# A minibinder for a DUF3304 protein from Chromobacterium amazonense

The starting design is a 64-residue minibinder that sits against a DUF3304 domain-containing protein from Chromobacterium amazonense. All structures and binding changes described here come from computer prediction, with nothing measured.

Target sequence: MIDKTKLCAGLILYLALIGCSSIKNGESNDPYLRKGIRLDIVGINYVKHSVSDFWVDGNWGGNLGEAYSDGHSNGGNASTCCFSMMDYRKPVKVKWVWTGTSTGPIDVGSGIFIRGKQLTPDIEKEAMVMLPPRMPRVIKTKSGIPEYAREDTLCVIFKDMDTVELQYGYVGCDDYEK

Starting binder: MLTPDQELAIDVIQQLLRQGKISSKSPMSQMDVTVEIDGKPVRVRVKLSAPDRDGRHNAWVKKL

Computed backbone of the complex, before any changes:
């Protein structure tokens, strides 16, 4: 069991609002152990529709351009924080919005574009999706620097208009891009 | 012919560019900002994509 005296001292700033004795029995009081494992959220899109927004258990994942005409996925180059991974056996709610079709985009300066005139409505989707049936694990890194690291990324992979797959990655989702 | 939402988006994005709050190097982001439209403050939400493989960003603007 965790040493109660050290926990009380280490948590006074954090748990002063909870109780005077600070701790009902100790456990590890690293705040991350109580909040789950934090994973950066990265989207990968294989679908010929853009994603204007997606969320993982209510955490905003950003947006994604549509897959390229040559078959390469879009995304993978940006992340948001964070998904708190508590239990891989619980389904994860993924909500997303497919952009409707529009006329050609409008250049508004500095390589920034806004949507053209919308021709078809946006399509809202959601699904309950399972994580891989394991915790994030320590892997040998591709760069070797560091030689070993724990998976730190939730990869949200849009396979088709109705299908999302969840995977773990390290510093992004290279293994799931094409 | 531009829609009112497109006109709002152009005004907002160009103001943010002039103010240096966004640029061609900006990361993917979402921000709520106040901008001046016709002399009046307007609260908006701006979403900016990461650049695609051609270096283009997409932006979305919604009045709050």
């Amino acid at each position: 069991m965790i040493d109660k005296t050290k926990l009380c001292a280490g948590l006074i700033l954090y748990l002063a609002l909870i109780g005077c004795s600070s701790i009902k029995n100790g456990e590890s009081n690293d705040p991350y152990l109580r909040k789950g494992i934090r994973l950066d959220i990265v989207g990968i899109n294989y679908v010929k529709h853009s994603v204007s927004d997606f969320w993982v258990d209510g955490n905003w994942g950003g947006n994604l351009g549509e897959a390229y005409s040559d078959g390469h996925s879009n995304g993978g180059n940006a992340s948001t924080c964070c998904f708190s991974m508590m239990d891989y056996r619980k389904p994860v709610k993924v909500k997303w919005v497919w952009t409707g079709t529009s006329t050609g985009p409008i250049d508004v300066g500095s390589g920034i574009f806004i949507r053209g005139k919308q021709l078809t409505p946006d399509i809202e989707k959601e699904a309950m999706v399972m994580l891989p049936p394991r915790m994030p694990r320590v892997i040998k890194t591709k760069s070797g620097i560091p030689e070993y690291a724990r998976e730190d990324t939730l990869c949200v992979i849009f396979k088709d208009m109705d299908t999302v797959e969840l995977q773990y990655g390290y510093v992004g989702c290279d293994d799931y891009e094409k | 012919m531009l829609t009112p939402d497109q006109e709002l988006a152009i005004d907002v994005i160009q103001q943010l560019l002039r103010q240096g709050k966004i640029s061609s190097k900006s990361p993917m982001s979402q921000m709520d900002v106040t901008v001046e439209i016709d002399g009046k403050p307007v609260r908006v939400r701006v979403k900016l994509s990461a650049p695609d493989r051609d270096g283009r960003h997409n932006a979305w603007v919604k009045k709050l």

The binder's first helix lies across a hydrophobic patch formed by target V108, I112 and I114, while its third strand makes backbone hydrogen bonds with target G111 and F113. Other binder residues reach target D53, W60 and N63, and a binder loop meets target Y68, D70 and N77. Each round makes substitutions in the best design so far, called the reference.

## 1. K47A/L48F/N58S

In the binder's second strand, K47 forms a salt bridge with target D53 and L48 rests against target I112. N58, in the third strand, grazes target F113. The predicted effect of K47A/L48F/N58S is an improvement, and this variant becomes the reference.

The salt bridge disappears, as do the contacts of binder I13 with target I112 and binder S24 with target S110. F48 keeps the I112 contact and adds a backbone hydrogen bond to target N63, while A47 and S58 only brush the target. The aromatic ring may fill the space better, but this round cannot apportion credit.

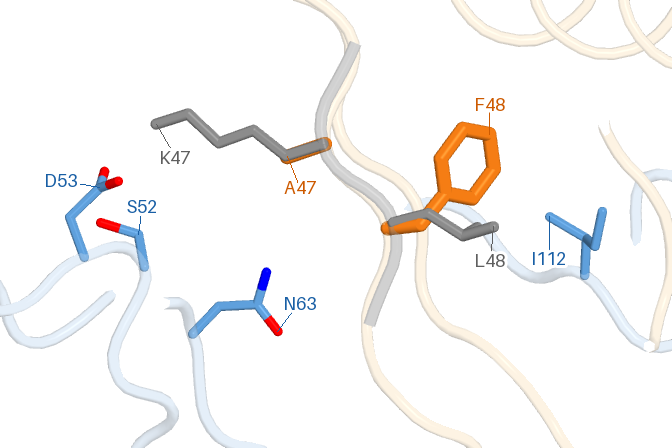
L48F and K47A near target S52, D53, N63 and I112, with old side chains gray, new ones orange and target residues blue. Only one of the repeated predictions is pictured each time, with dashes for its possible hydrogen bonds; the text goes by what most predictions agree on, which may be fewer bonds.

## 2. S49Q

Binder S49 is a loop residue in light contact with target N63. S49Q renders the binder much less potent in the prediction.

Glutamine presses against N63 and a few contacts appear elsewhere, but binder P51 and R53 lose their backbone hydrogen bonds to target N77 and Y68. The longer side chain probably displaces the loop.

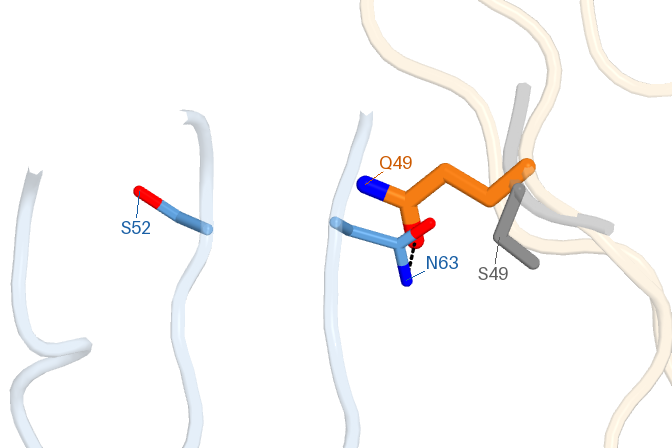
S49Q beside target S52 and N63.

## 3. Q30R

Q30, in the binder's first strand, lies against target W60. For Q30R, the computed result is a large loss relative to the reference.

Arginine still meets the tryptophan, and binder Q14 loses its hydrogen bond to target V108. Although arginine often pairs well with aromatic rings, its length or charge may fit poorly here. The contacts do not settle why.

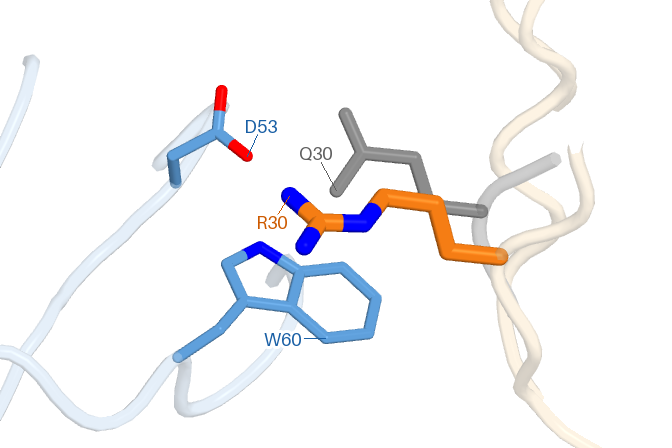
Q30R with target D53 and W60.

## 4. R53V/S58Y/A59E

Binder R53 lies against target Y68, hydrogen-bonds to it through the backbone and forms a salt bridge with target D70. In the third strand, S58 skims target F113 and A59 pairs with its backbone. The model's verdict on R53V/S58Y/A59E is a severe impairment.

No reliable binding arrangement emerges. Valine cannot make the salt bridge, and the larger strand residues may disturb the pairing, but these effects are inseparable here.

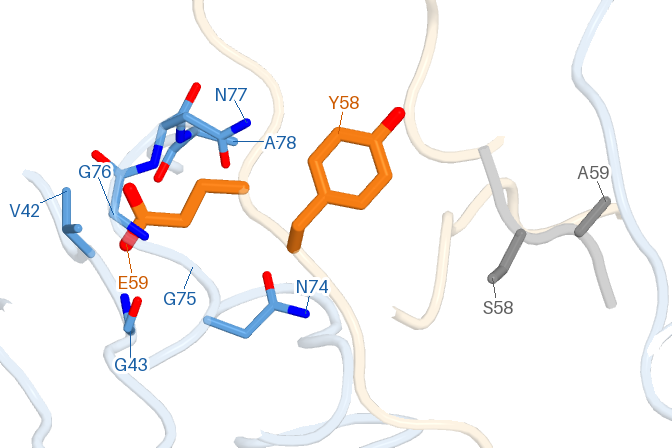
A59E and S58Y laid onto the earlier pose, near target V42, G43 and N74 through A78.

## 5. Q14E

Q14, on the binder's first helix, hydrogen-bonds to the backbone of target V108. Q14E leaves predicted binding about where it was, and the reference stands.

Glutamate lacks the amide donor and only grazes V108. That hydrogen bond therefore seems to contribute little.

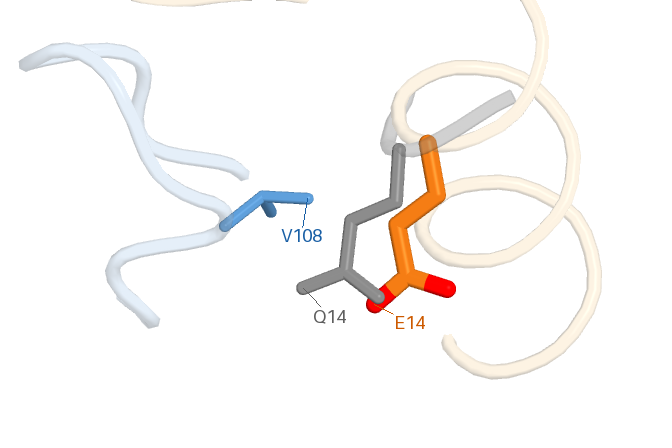
Q14E next to target V108.

## 6. L17I/A50L/R53L

Binder L17 contacts target I112 from the helix. In the loop, A50 lightly touches target N63, N77 and A78, and R53 holds target Y68 and D70. Modelled binding for L17I/A50L/R53L falls far below the reference.

The binder cannot be placed with confidence. Altered branching at 17, added bulk at 50 and lost charge at 53 are all possible causes.

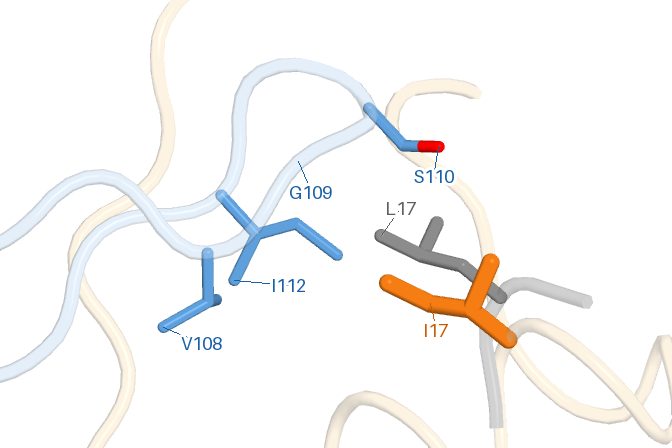
L17I among target V108, G109, S110 and I112.

## 7. S23Q/Q30H/A59S

Binder S23, in a loop, brushes target I112, while Q30 meets target W60 and A59 pairs with target F113. The predicted effect of S23Q/Q30H/A59S is a major impairment.

The model finds no dependable pose, so there are no new contacts to explain the loss or single out a substitution.

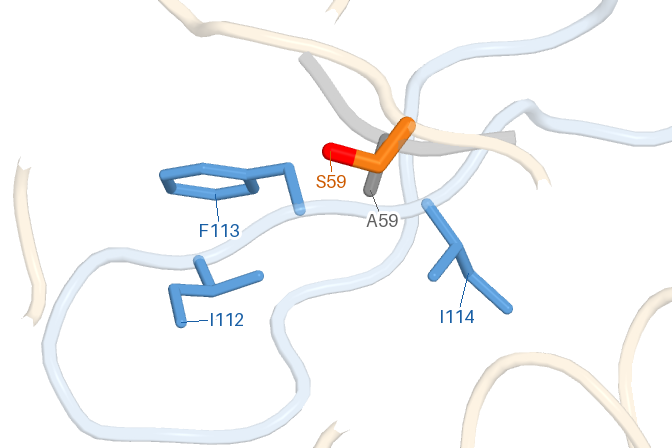
A59S near target I112, F113 and I114.

## 8. A47P

A47, in the binder's second strand, has only a glancing contact with target N63. A47P is predicted to make the binder more potent, and it is carried forward as the new reference.

Proline makes no consistent target contact. Instead, the binder's own W60 trades target N63 for I114 and R115. Proline restricts the backbone, so the benefit may come indirectly from a better-set binder shape.

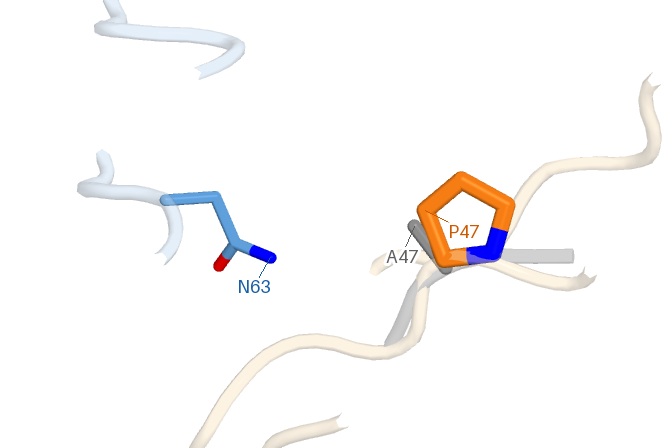
A47P near target N63.

## 9. A59M

Binder A59 makes a backbone-to-backbone hydrogen bond with target F113. For A59M, the computed result is a steep loss against the reference.

The binder shifts and M59 has no stable target contact. Binder H57 also leaves target I112, M28 leaves N63, and Q14 loses its bond to V108. Methionine has the same backbone groups as alanine, so its bulk is the likely obstacle to strand pairing.

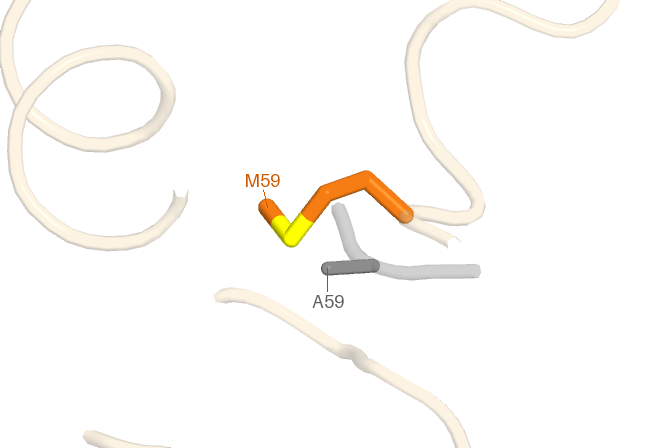
A59M with the old binder laid onto the new pose, where no target residue is close enough to draw.

## 10. A50L

Binder A50 sits in the loop, just touching target N63, N77 and A78. The forecast for A50L alone is a severe impairment.

No trustworthy pose remains. Alanine's light contacts probably reflect a tight space that cannot take leucine. This substitution could be enough to account for round 6, though it does not clear the other two.

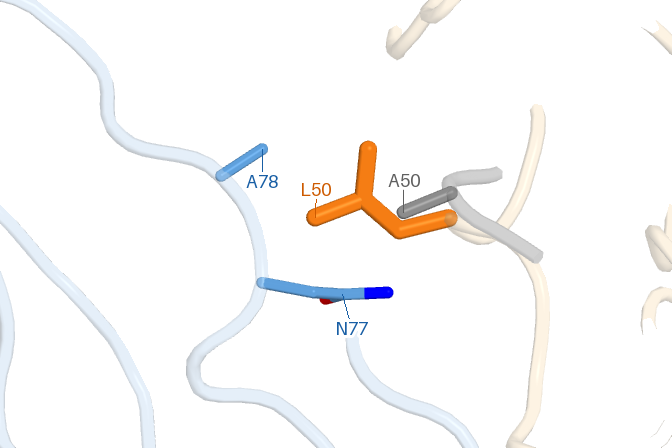
A50L beside target N77 and A78.

## 11. F48W

Binder F48 rests against target I112 from the second strand. F48W renders the binder less potent in the model.

Tryptophan retains that contact and makes a backbone hydrogen bond to target N63, but binder H57 loses I112 and Q14 loses its bond to V108. The larger ring may crowd its neighbours.

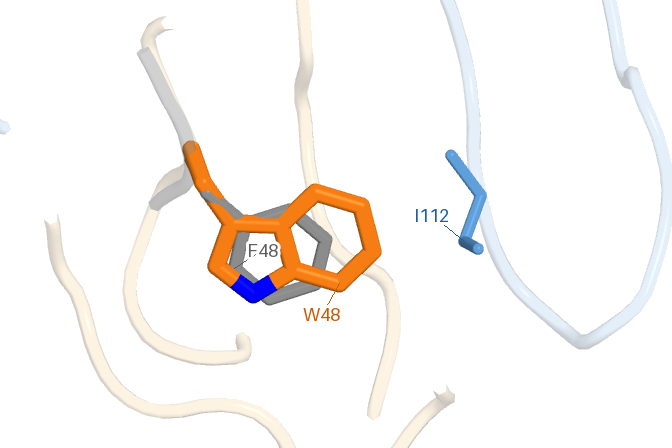
F48W against target I112.

## 12. F48L

F48L returns the same I112-facing position to its starting residue. The predicted result is a large loss relative to the reference.

Leucine still reaches target I112, and binder K62 gains a salt bridge with target D53. The contacts alone do not explain the drop, but phenylalanine seems to fill this site better than either the smaller leucine or the larger tryptophan. This suggests that L48F contributed to the gain in round 1.

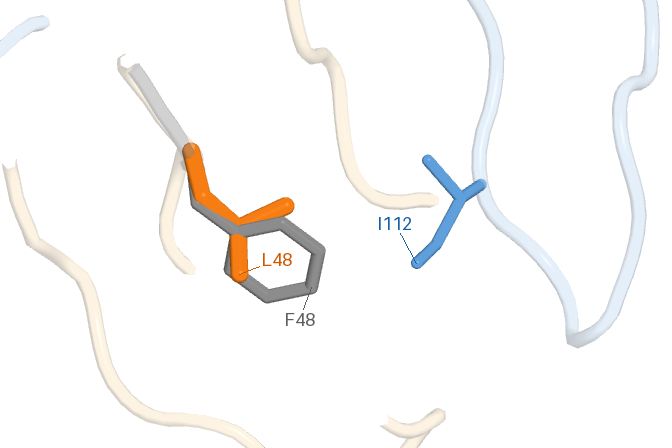
F48L against target I112.

## 13. E7K/S29F/S58D

Binder E7, on the helix, has no regular target contact, while strand residues S29 and S58 graze target W60 and F113 respectively. The computed effect of E7K/S29F/S58D is a heavy impairment.

The new residues are no more engaged than the old. Binder Q6 moves from target I114 to I106, Q14 loses its bond to V108, and K62 pairs with target D53. These changes reveal no clear cause.

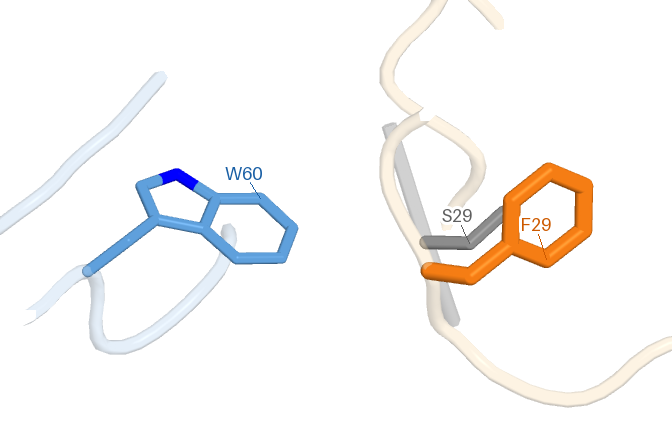
S29F near target W60.

## 14. R53K

Binder R53 ties its loop to target Y68 and D70 through packing, a backbone hydrogen bond and a salt bridge. R53K is predicted to make the binder far less potent.

Lysine keeps the charge but holds no lasting target contact. Arginine's flat guanidinium group can lie against a ring while bonding to a carboxylate, a combination lysine probably cannot reproduce here.

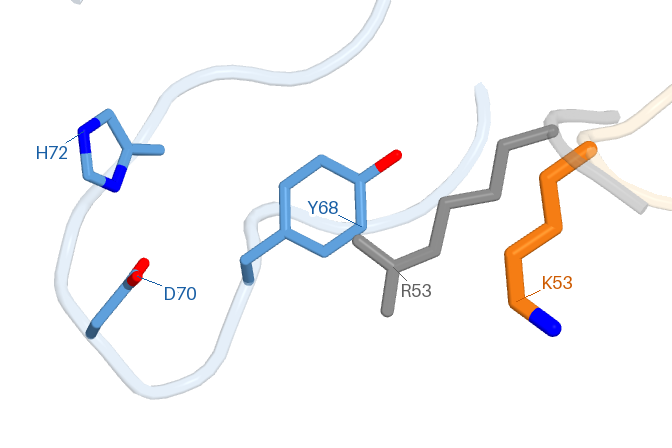
R53K with target Y68, D70 and H72.

## 15. Q6V/I22V/R53K

On the binder's helix, Q6 contacts target I114 and hydrogen-bonds to the backbone of R115. Loop residue I22 meets target I112, and R53 holds Y68 and D70. Computed binding for Q6V/I22V/R53K is far below the reference.

The binder adopts a different pose. V6 contacts target I112 and I114, V22 brushes target W60, S79 and T80, and K53 is disengaged. Since R53K is very costly alone, neither valine can be judged separately.

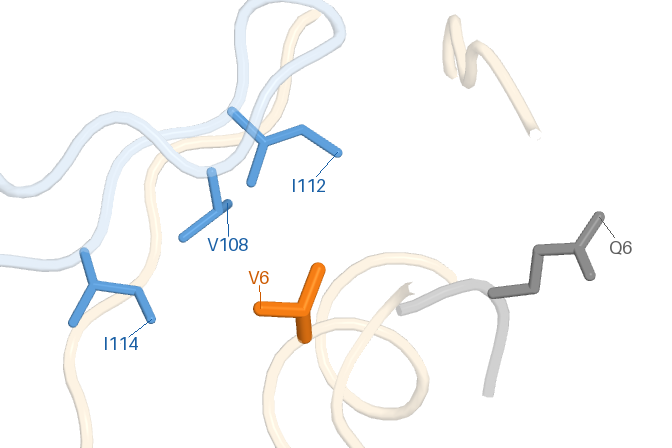
Q6V near target V108, I112 and I114, with the old binder laid onto the new pose.

## 16. R53H

R53H places histidine where binder R53 meets target Y68 and D70. The predicted effect is a severe impairment.

The model cannot settle on a pose. Histidine is flat but shorter and mostly uncharged, which supports the inference that this site needs arginine's reach, shape and charge together.

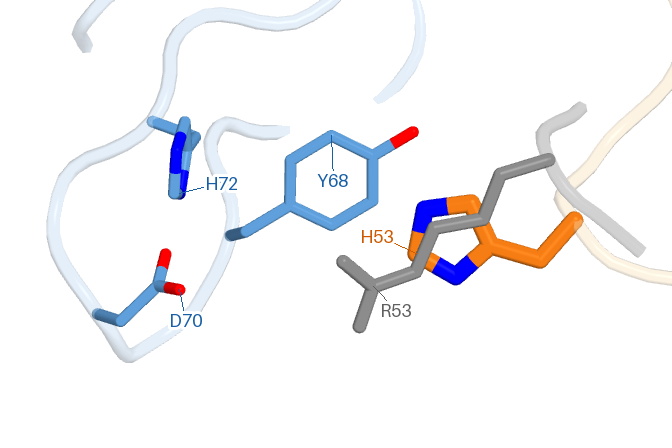
R53H with target Y68, D70 and H72.

## The overall best design

The best design is the reference from round 8, which differs from the start by K47P/L48F/N58S. Its predicted binding is far better than the starting design's, and its interface is modelled with confidence.

Final binder: MLTPDQELAIDVIQQLLRQGKISSKSPMSQMDVTVEIDGKPVRVRVPFSAPDRDGRHSAWVKKL

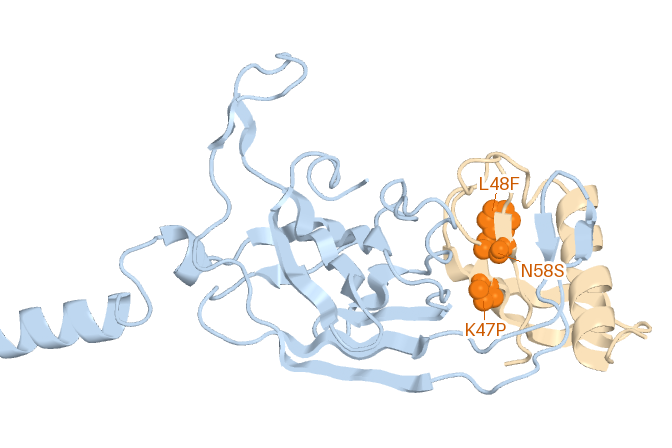
The whole final complex, with the target pale blue, the binder pale orange and side chains that differ from the start as orange spheres.

## What this target wants

The predictions favor hydrophobic cover for target V108, I112 and I114, supplied by binder A9, I10, I13, L17, I22 and F48, alongside backbone pairing of binder H57 and A59 with the target's G111 to F113 stretch. Phenylalanine is the best residue tried at binder position 48. Arginine is strongly preferred at 53, facing target Y68 and D70, and glutamine is preferred to arginine at 30, facing target W60.

Proline at binder position 47 is favored despite making no steady contact, and neither the original salt bridge to target D53 nor the hydrogen bond from binder Q14 appears essential. The predictions also favor keeping binder positions 49, 50 and 59 small. Bulk there is best avoided, since it appears to disrupt the loop and strand contacts that hold the binder in place.